Biochemist: Which surface of the target, a bacterial SnoaL-like domain-containing protein, does this nanobody cover?

Structural biologist: It covers several strands and the neighbouring loops and helices, using mainly CDR3. All structures and binding effects here are computed, and would take experiments to confirm.

Biochemist: Numbering runs sequentially along each chain, without an antibody scheme.

The target is: MNTLEIANKLVALCKEGKFDEARVLYAPEAVSVEAGGPPGQSREAVGLAAIQAKGEWWTANHEVHSWQVAGPWPHDDRFIVGFKFDVTMKPTKQRFTMEEMALYTVKDGKIVREEFFYSMGQ

The starting nanobody, our first parent sequence, is: EVQLVESGGGLVQPGGSLRLSCAASGFTFSKYDMSWVRQAPGKGLEWIGRIDTDGDTLYNPSLKSLVTISRDNSKNTLYLQMNSLRAEDTATYYCARLPSSDSGGSGGFGGFPFYWGQGTTVTVSS

Here is the predicted structure of the unmutated complex.
């Protein structure tokens, strides 16, 4: 699959709420980068196993009420997708809107990097 | 700018007690729910609990007997009291400001609370 085909497949899966299934598009060595986090912790999750573990933690700790997916916006070997979630964080029972943009990099027909952009409250 | 600065970490013996503080600035502290989160060496993040704007608390059930979260809105300070500490409580402890219900908060997949402090290290060792 080329970059656009991967981008369209990712968006289609995410629109159906199949966020875990979308990881079939990822290379085993893929890297996930968060916009922020604790200062003493790496913002990178390296490898598909680490990405999956991060996703499982998130899913266990949040109730998703609704979601929206925008895009894709492709360019060369990369594409951007927008995500908006209405969620309740289970441990705190706080409900809020989560909005982010994701930049994906494609190599050899697989996603090798995802990089998230969201406000850190500056 | 929003700042959260934790203090009060250090070395403590098993069975001991420790009180952590988090000094907040750059925002209206009394309008935000706050949380404590910890990370043991080589482990993932673990929620300790949260305190809402009314002072009501919710705790991780596995830690509920060991911790008490409180806040002093007049001093813009969040507290974590820890008792009967064990070696497995060795961790970096983070103060976090949670999103407001009225704000457009954000967080990614595998996301964290909206703002993080720098952390303070607690070592429980005999």
């Amino acid at each position: 699959m080329n970059t656009l085909e991967i981008a369209n497949k990712l968006v289609a899966l995410c629109k159906e709420g199949k966020f875990d299934e979308a990881r079939v598009l990822y290379a085993p060595e893929a890297v996930s980068v968060e916009a922020g986090g604790p200062p003493g912790q790496s913002r990178e999750a390296v490898g598909l196993a680490a990405i999956q573990a991060k996703g499982e933690w998130w899913t266990a700790n949040h109730e998703v009420h609704s979601w929206q997916v925008a895009g894709p916006w492709p360019h060369d070997d990369r594409f951007i997708v927008g995500f908006k979630f209405d969620v309740t964080m289970k441990p705190t029972k706080q409900r809020f809107t989560m909005e982010e943009m994701a930049l994906y990099t494609v190599k050899d027909g697989k996603i090798v990097r995802e990089e998230f952009f969201y406000s850190m409250g500056q | 700018e929003v700042q959260l600065v934790e203090s009060g970490g250090g070395l403590v013996q098993p069975g001991g007690s420790l009180r952590l503080s988090c000094a907040a600035s750059g925002f209206t502290f009394s309008k935000y729910d706050m949380s404590w989160v910890r990370q043991a060496p080589g482990k993932g993040l673990e929620w300790i609990g949260r305190i809402d704007t009314d002072g009501d608390t919710l705790y991780n059930p596995s830690l509920k007997s060991l911790v008490t979260i409180s806040r002093d809105n007049s001093k813009n300070t969040l507290y974590l009291q820890m008792n009967s500490l064990r070696a497995e409580d060795t961790a970096t402890y983070y103060c976090a400001r949670l999103p407001s219900s009225d704000s457009g908060g954000s967080g990614g997949f595998g996301g964290f609370p909206f703002y993080w402090g720098q952390g303070t290290t607690v070592t429980v060792s005999s």

What do G107A, G108Y and F112W do together?

Structural biologist: They are predicted to be tolerated, without clear gain, so the parent sequence stays. Binder Ala107 settles against target Met98 and Glu100. Binder Tyr108 trades a backbone hydrogen bond to target Glu100 for packing on Tyr118, while residue 112 leaves target Gly37 and Pro38 for Trp57, Asn61, Met89 and Pro91. Gains and losses may cancel.

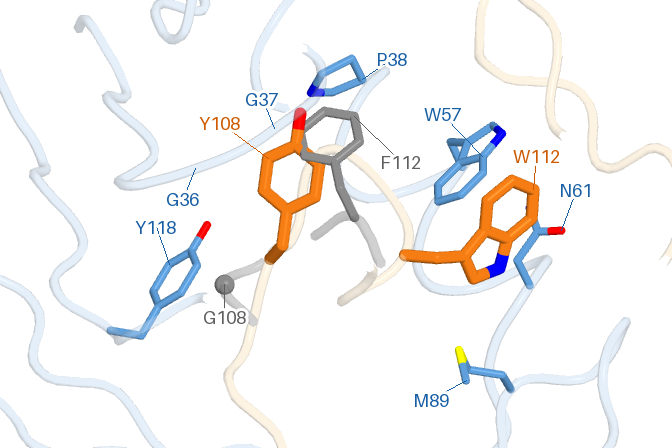
G108Y and F112W, with old side chains gray and new ones orange, near target Pro38, Trp57 and Tyr118 in blue. Each close-up shows one of several predicted models, with close polar atoms joined by dashes; the text follows the consensus of the predictions, so the two can differ.

Biochemist: What about P99Q, G108W and G111V?

Structural biologist: This variant underperforms in silico. Binder Pro99 had rested on target Phe96 and hydrogen-bonded through its backbone to Gln94. The variant cannot be placed reliably, leaving the cause open.

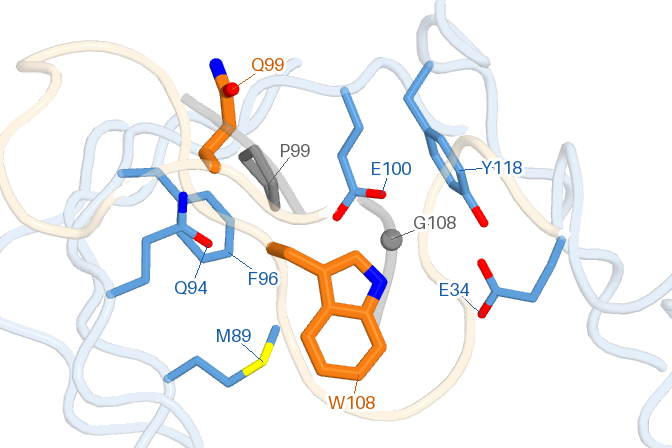
G108W and P99Q overlaid on the earlier pose, near target Gln94, Phe96 and Glu100.

Biochemist: And G111Y alone?

Structural biologist: It is predicted to strengthen binding and enters the parent sequence. The glycine only grazed target Trp57 and Trp58. Tyrosine lies against the target loop at Glu34, Gly36, Gly37 and Pro38, hydrogen-bonding to the Gly36 backbone and to Tyr118. Glycines leave a loop's backbone exposed, which probably suits a flat ring with a polar tip.

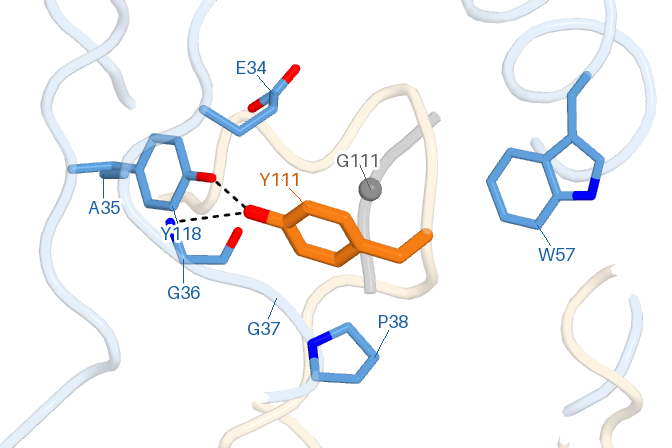
G111Y, with the old binder overlaid on the new pose, near target Gly36, Pro38 and Tyr118.

Biochemist: How do P99D, G104A and S106D fare?

Structural biologist: They are expected to hurt badly, and no dependable pose emerges. Binder Pro99 had packed against target Met89, Gln94 and Phe96, and binder Ser106 against Tyr118 and Met120. Charges may be costly beside these largely nonpolar groups.

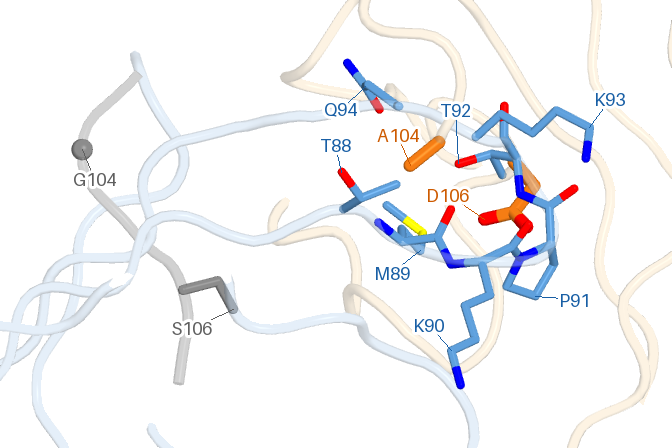
S106D and G104A overlaid on the earlier pose, with target Thr88 through Gln94.

Biochemist: What does P113A do?

Structural biologist: Here it is predicted to weaken binding. The proline touched target Met89 and Phe96, but the alanine variant's placement is uncertain, so contacts cannot explain the result.

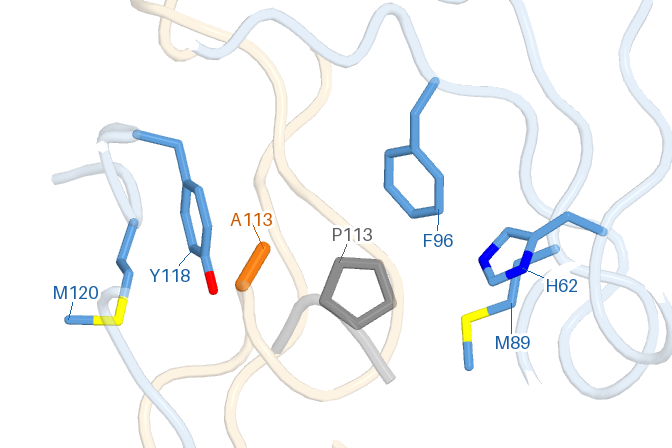
P113A near target Met89, Phe96 and Met120.

Biochemist: And Y111F with F114Q?

Structural biologist: The pair is predicted to be severely damaging. It removes binder Tyr111's hydroxyl and the Phe114 ring that leaned on target Met89. Either loss could matter, and there is no trustworthy pose to distinguish them.

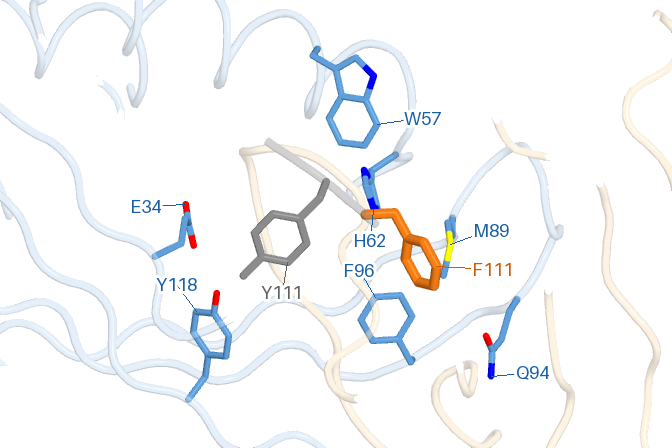
Y111F overlaid on the earlier pose, near target Glu34, Trp57 and Tyr118.

Biochemist: What comes of L98M, P99I and Y111G?

Structural biologist: Together they are predicted to diminish binding. Binder Met98 keeps target Gln94 but loses Thr92, binder Ile99 finds no lasting partner, and Gly111 gives up the target loop. Binder Phe109 also loses packing, so the harm may be spread out.

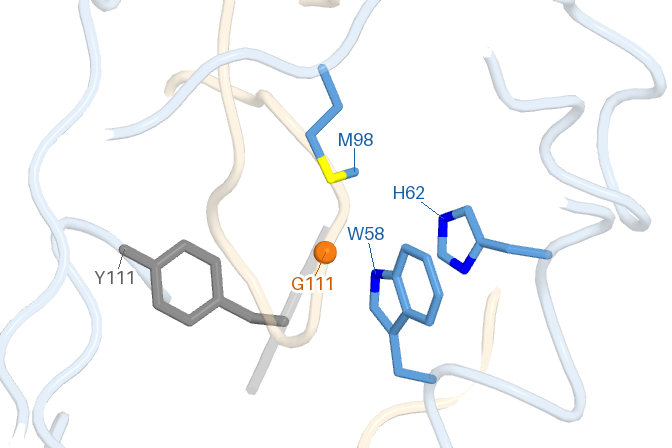
Y111G, with the old binder overlaid on the new pose, near target Trp58, His62 and Met98.

Biochemist: How about G104Q, G107I and Y111N?

Structural biologist: That trial underperforms in silico. Binder Ile107 reaches target Phe96, but binder Pro99 loses it, and Gln104 makes no stable contact. Binder Asn111 merely brushes the loop that tyrosine covered, suggesting that polarity alone cannot replace the ring.

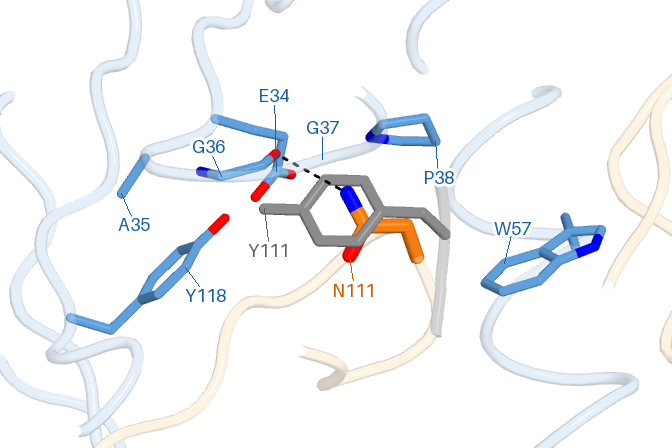
Y111N near target Gly36, Gly37 and Trp57.

Biochemist: And S100G, Y111W and Y115S?

Structural biologist: These swaps are predicted to be roughly neutral and are not kept. Binder Trp111 preserves much of the loop packing and the bond to target Gly36's backbone, as might suit another hydrogen-bonding aromatic. Binder Ser115 largely lets go of target Met120, and Gly100 removes only a glancing contact.

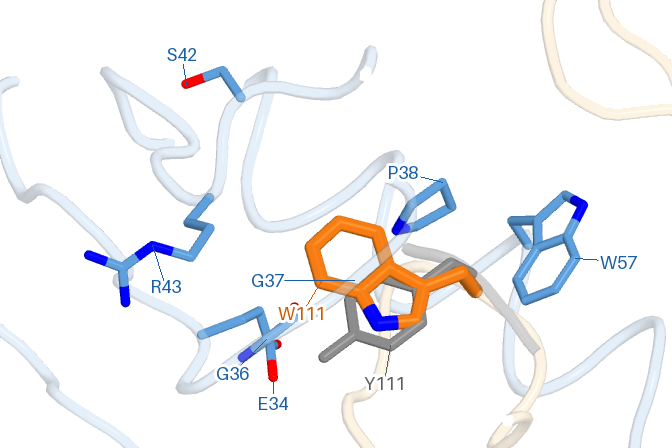
Y111W near target Glu34, Gly36 and Pro38.

Biochemist: What happens with S100K, G104T and G105V?

Structural biologist: They are predicted to boost binding, and all carry forward. Binder Thr104 now packs against target Thr97 and Glu99. Binder Val105 covers target Phe96, retains the backbone bond with Thr97 and adds one with Glu99. Binder Asp102 and Ser103 also pair backbones with target Arg95 and Thr97. Beta-branched residues favor extended chains, so they plausibly help CDR3 lie along this strand. Binder Lys100, like the serine, hardly meets the target.

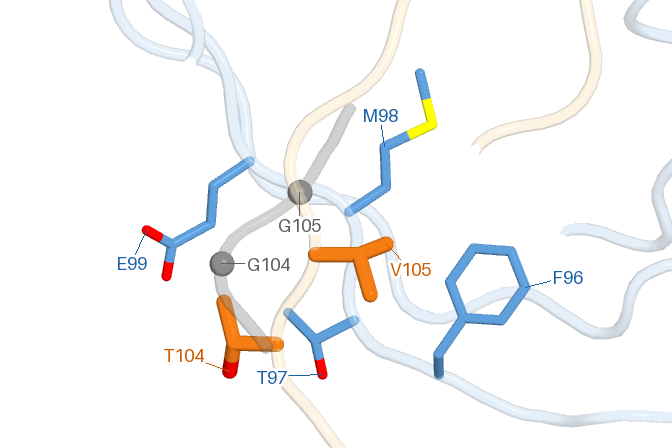
G105V and G104T beside target Phe96 through Glu99.

Biochemist: What of D33N, S101E and S106Q?

Structural biologist: This set outperforms the parent sequence in silico and replaces it. Binder Asn33, in CDR1, hydrogen-bonds to target Gln94, whereas the aspartate had no regular partner. Binder Glu101 bonds to target Arg95's backbone, and binder Gln106 to Ser119's while staying on Tyr118. Longer side chains may bridge gaps the serines could not, though no swap is isolated.

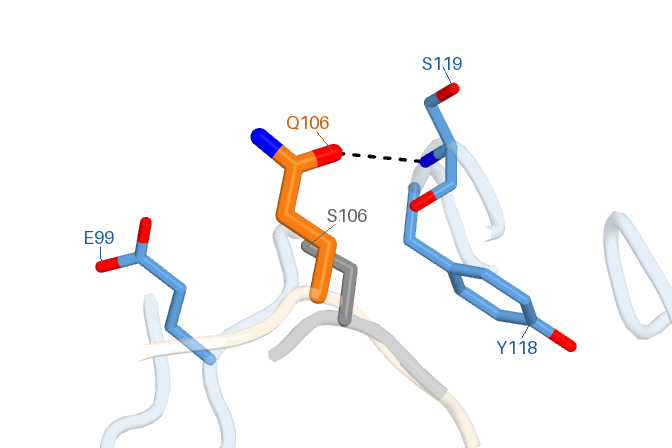
S106Q near target Glu99, Tyr118 and Ser119.

Biochemist: And F112Y?

Structural biologist: It is expected to hurt. The ring stays against target Trp57, Asn61, Met89 and Pro91 and gains a hydrogen bond to Asn61, but loses His62. Perhaps that bond does not repay the lost packing and the cost of stripping water from the hydroxyl.

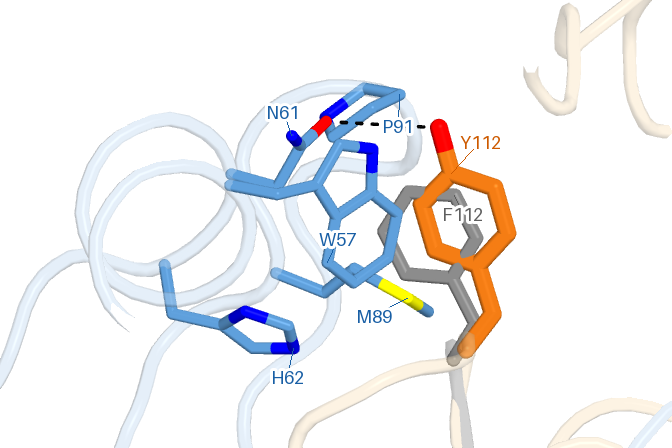
F112Y among target Trp57, Asn61, His62, Met89 and Pro91.

Biochemist: How do L98Q, G107D and Y111P compare?

Structural biologist: They are predicted to weaken binding. Binder Pro111 keeps only target Pro38 from the tyrosine's broad loop contact. Binder Gln98 gains a hydrogen bond to target Gln94 as binder Asn33 loses its own, while Asp107 retains the backbone pairing with target Glu99. Uncovering the loop may contribute.

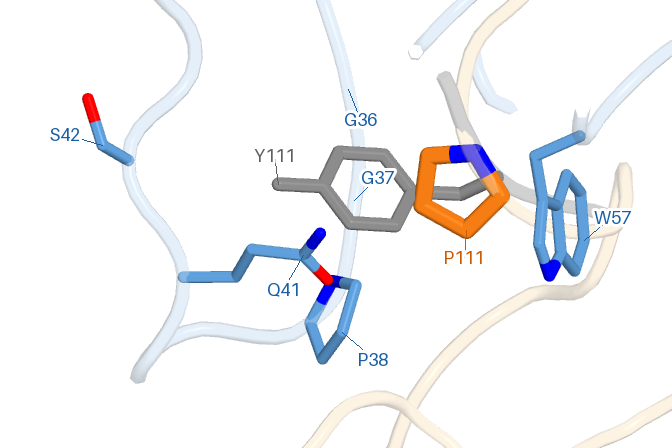
Y111P near target Gly37, Pro38 and Gln41.

Biochemist: What about R97F, G107R and F114I?

Structural biologist: The variant underperforms heavily in silico, with no reliable pose. Binder Arg97 had skimmed the target's C terminus, Gly107 paired with target Glu99, and Phe114 touched target Met89. Crowding or a reshaped CDR3 is possible, but speculative.

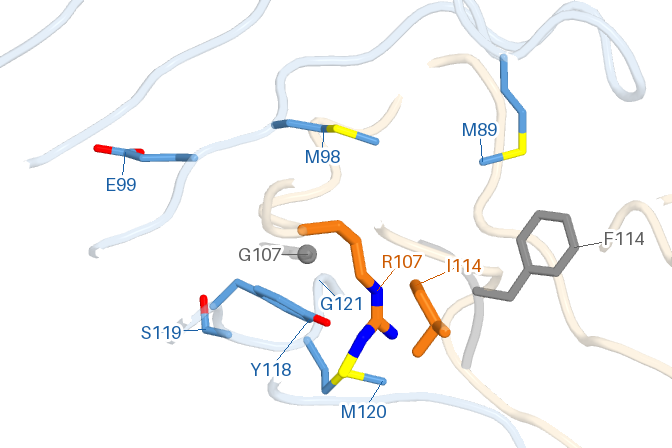
G107R and F114I near target Met89, Glu99 and Tyr118.

Biochemist: And K100M with P113A?

Structural biologist: The pair is predicted to be advantageous and is kept. Binder residue 113 stays on target Phe96 and exchanges Met98 for Met120, which binder Val105 now reaches too. Binder Met100 remains as peripheral as the lysine. P113A alone was unfavorable earlier, so the difference may lie in K100M or the intervening swaps; the contacts do not settle it.

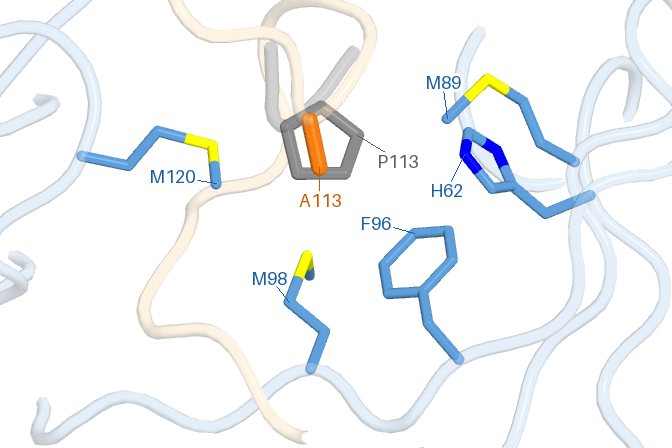
P113A near target Phe96, Met98 and Met120.

Biochemist: What do P99I, T104G and V105G do?

Structural biologist: They are predicted to diminish binding sharply, leaving no credible pose. They remove the proline on target Met89 and Phe96 and the branched side chains along Phe96, Thr97 and Glu99. CDR3 probably loses both packing and stiffness.

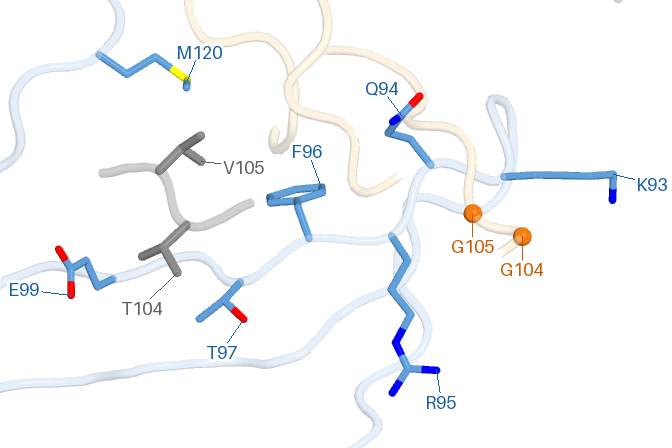
V105G and T104G overlaid on the earlier pose, near target Phe96, Thr97 and Glu99.

Biochemist: Which design comes out best?

Structural biologist: The one carrying D33N, S100M, S101E, G104T, G105V, S106Q, G111Y and P113A, which far outperforms the start in silico and has a confidently predicted interface.

Its sequence is: EVQLVESGGGLVQPGGSLRLSCAASGFTFSKYNMSWVRQAPGKGLEWIGRIDTDGDTLYNPSLKSLVTISRDNSKNTLYLQMNSLRAEDTATYYCARLPMEDSTVQGGFGYFAFYWGQGTTVTVSS

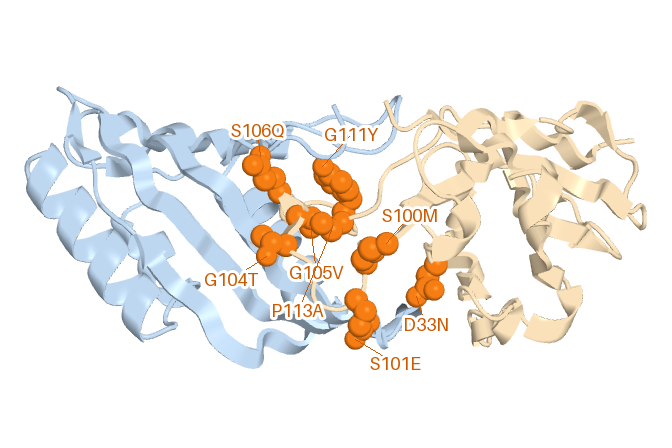
The final complex, with the target pale blue, the binder pale orange and side chains changed from the start as orange spheres.

Biochemist: So what does this target want from a binder?

Structural biologist: The predictions favor a CDR3 that pairs its backbone with the target strand from Arg95 to Glu99, with beta-branched residues at binder positions 104 and 105. They favor a hydrogen-bonding aromatic at 111 against the target's glycine-rich loop, and phenylalanine over tyrosine at 112. Binder Pro99, Phe109 and Phe114 supply nonpolar packing, while Asn33, Glu101 and Gln106 add hydrogen bonds, although their individual worth is unresolved.

They argue against replacing binder Pro99 or Phe114, placing a nonaromatic residue at 111, or returning 104 and 105 to glycine, with the caution that each of those swaps came alongside others.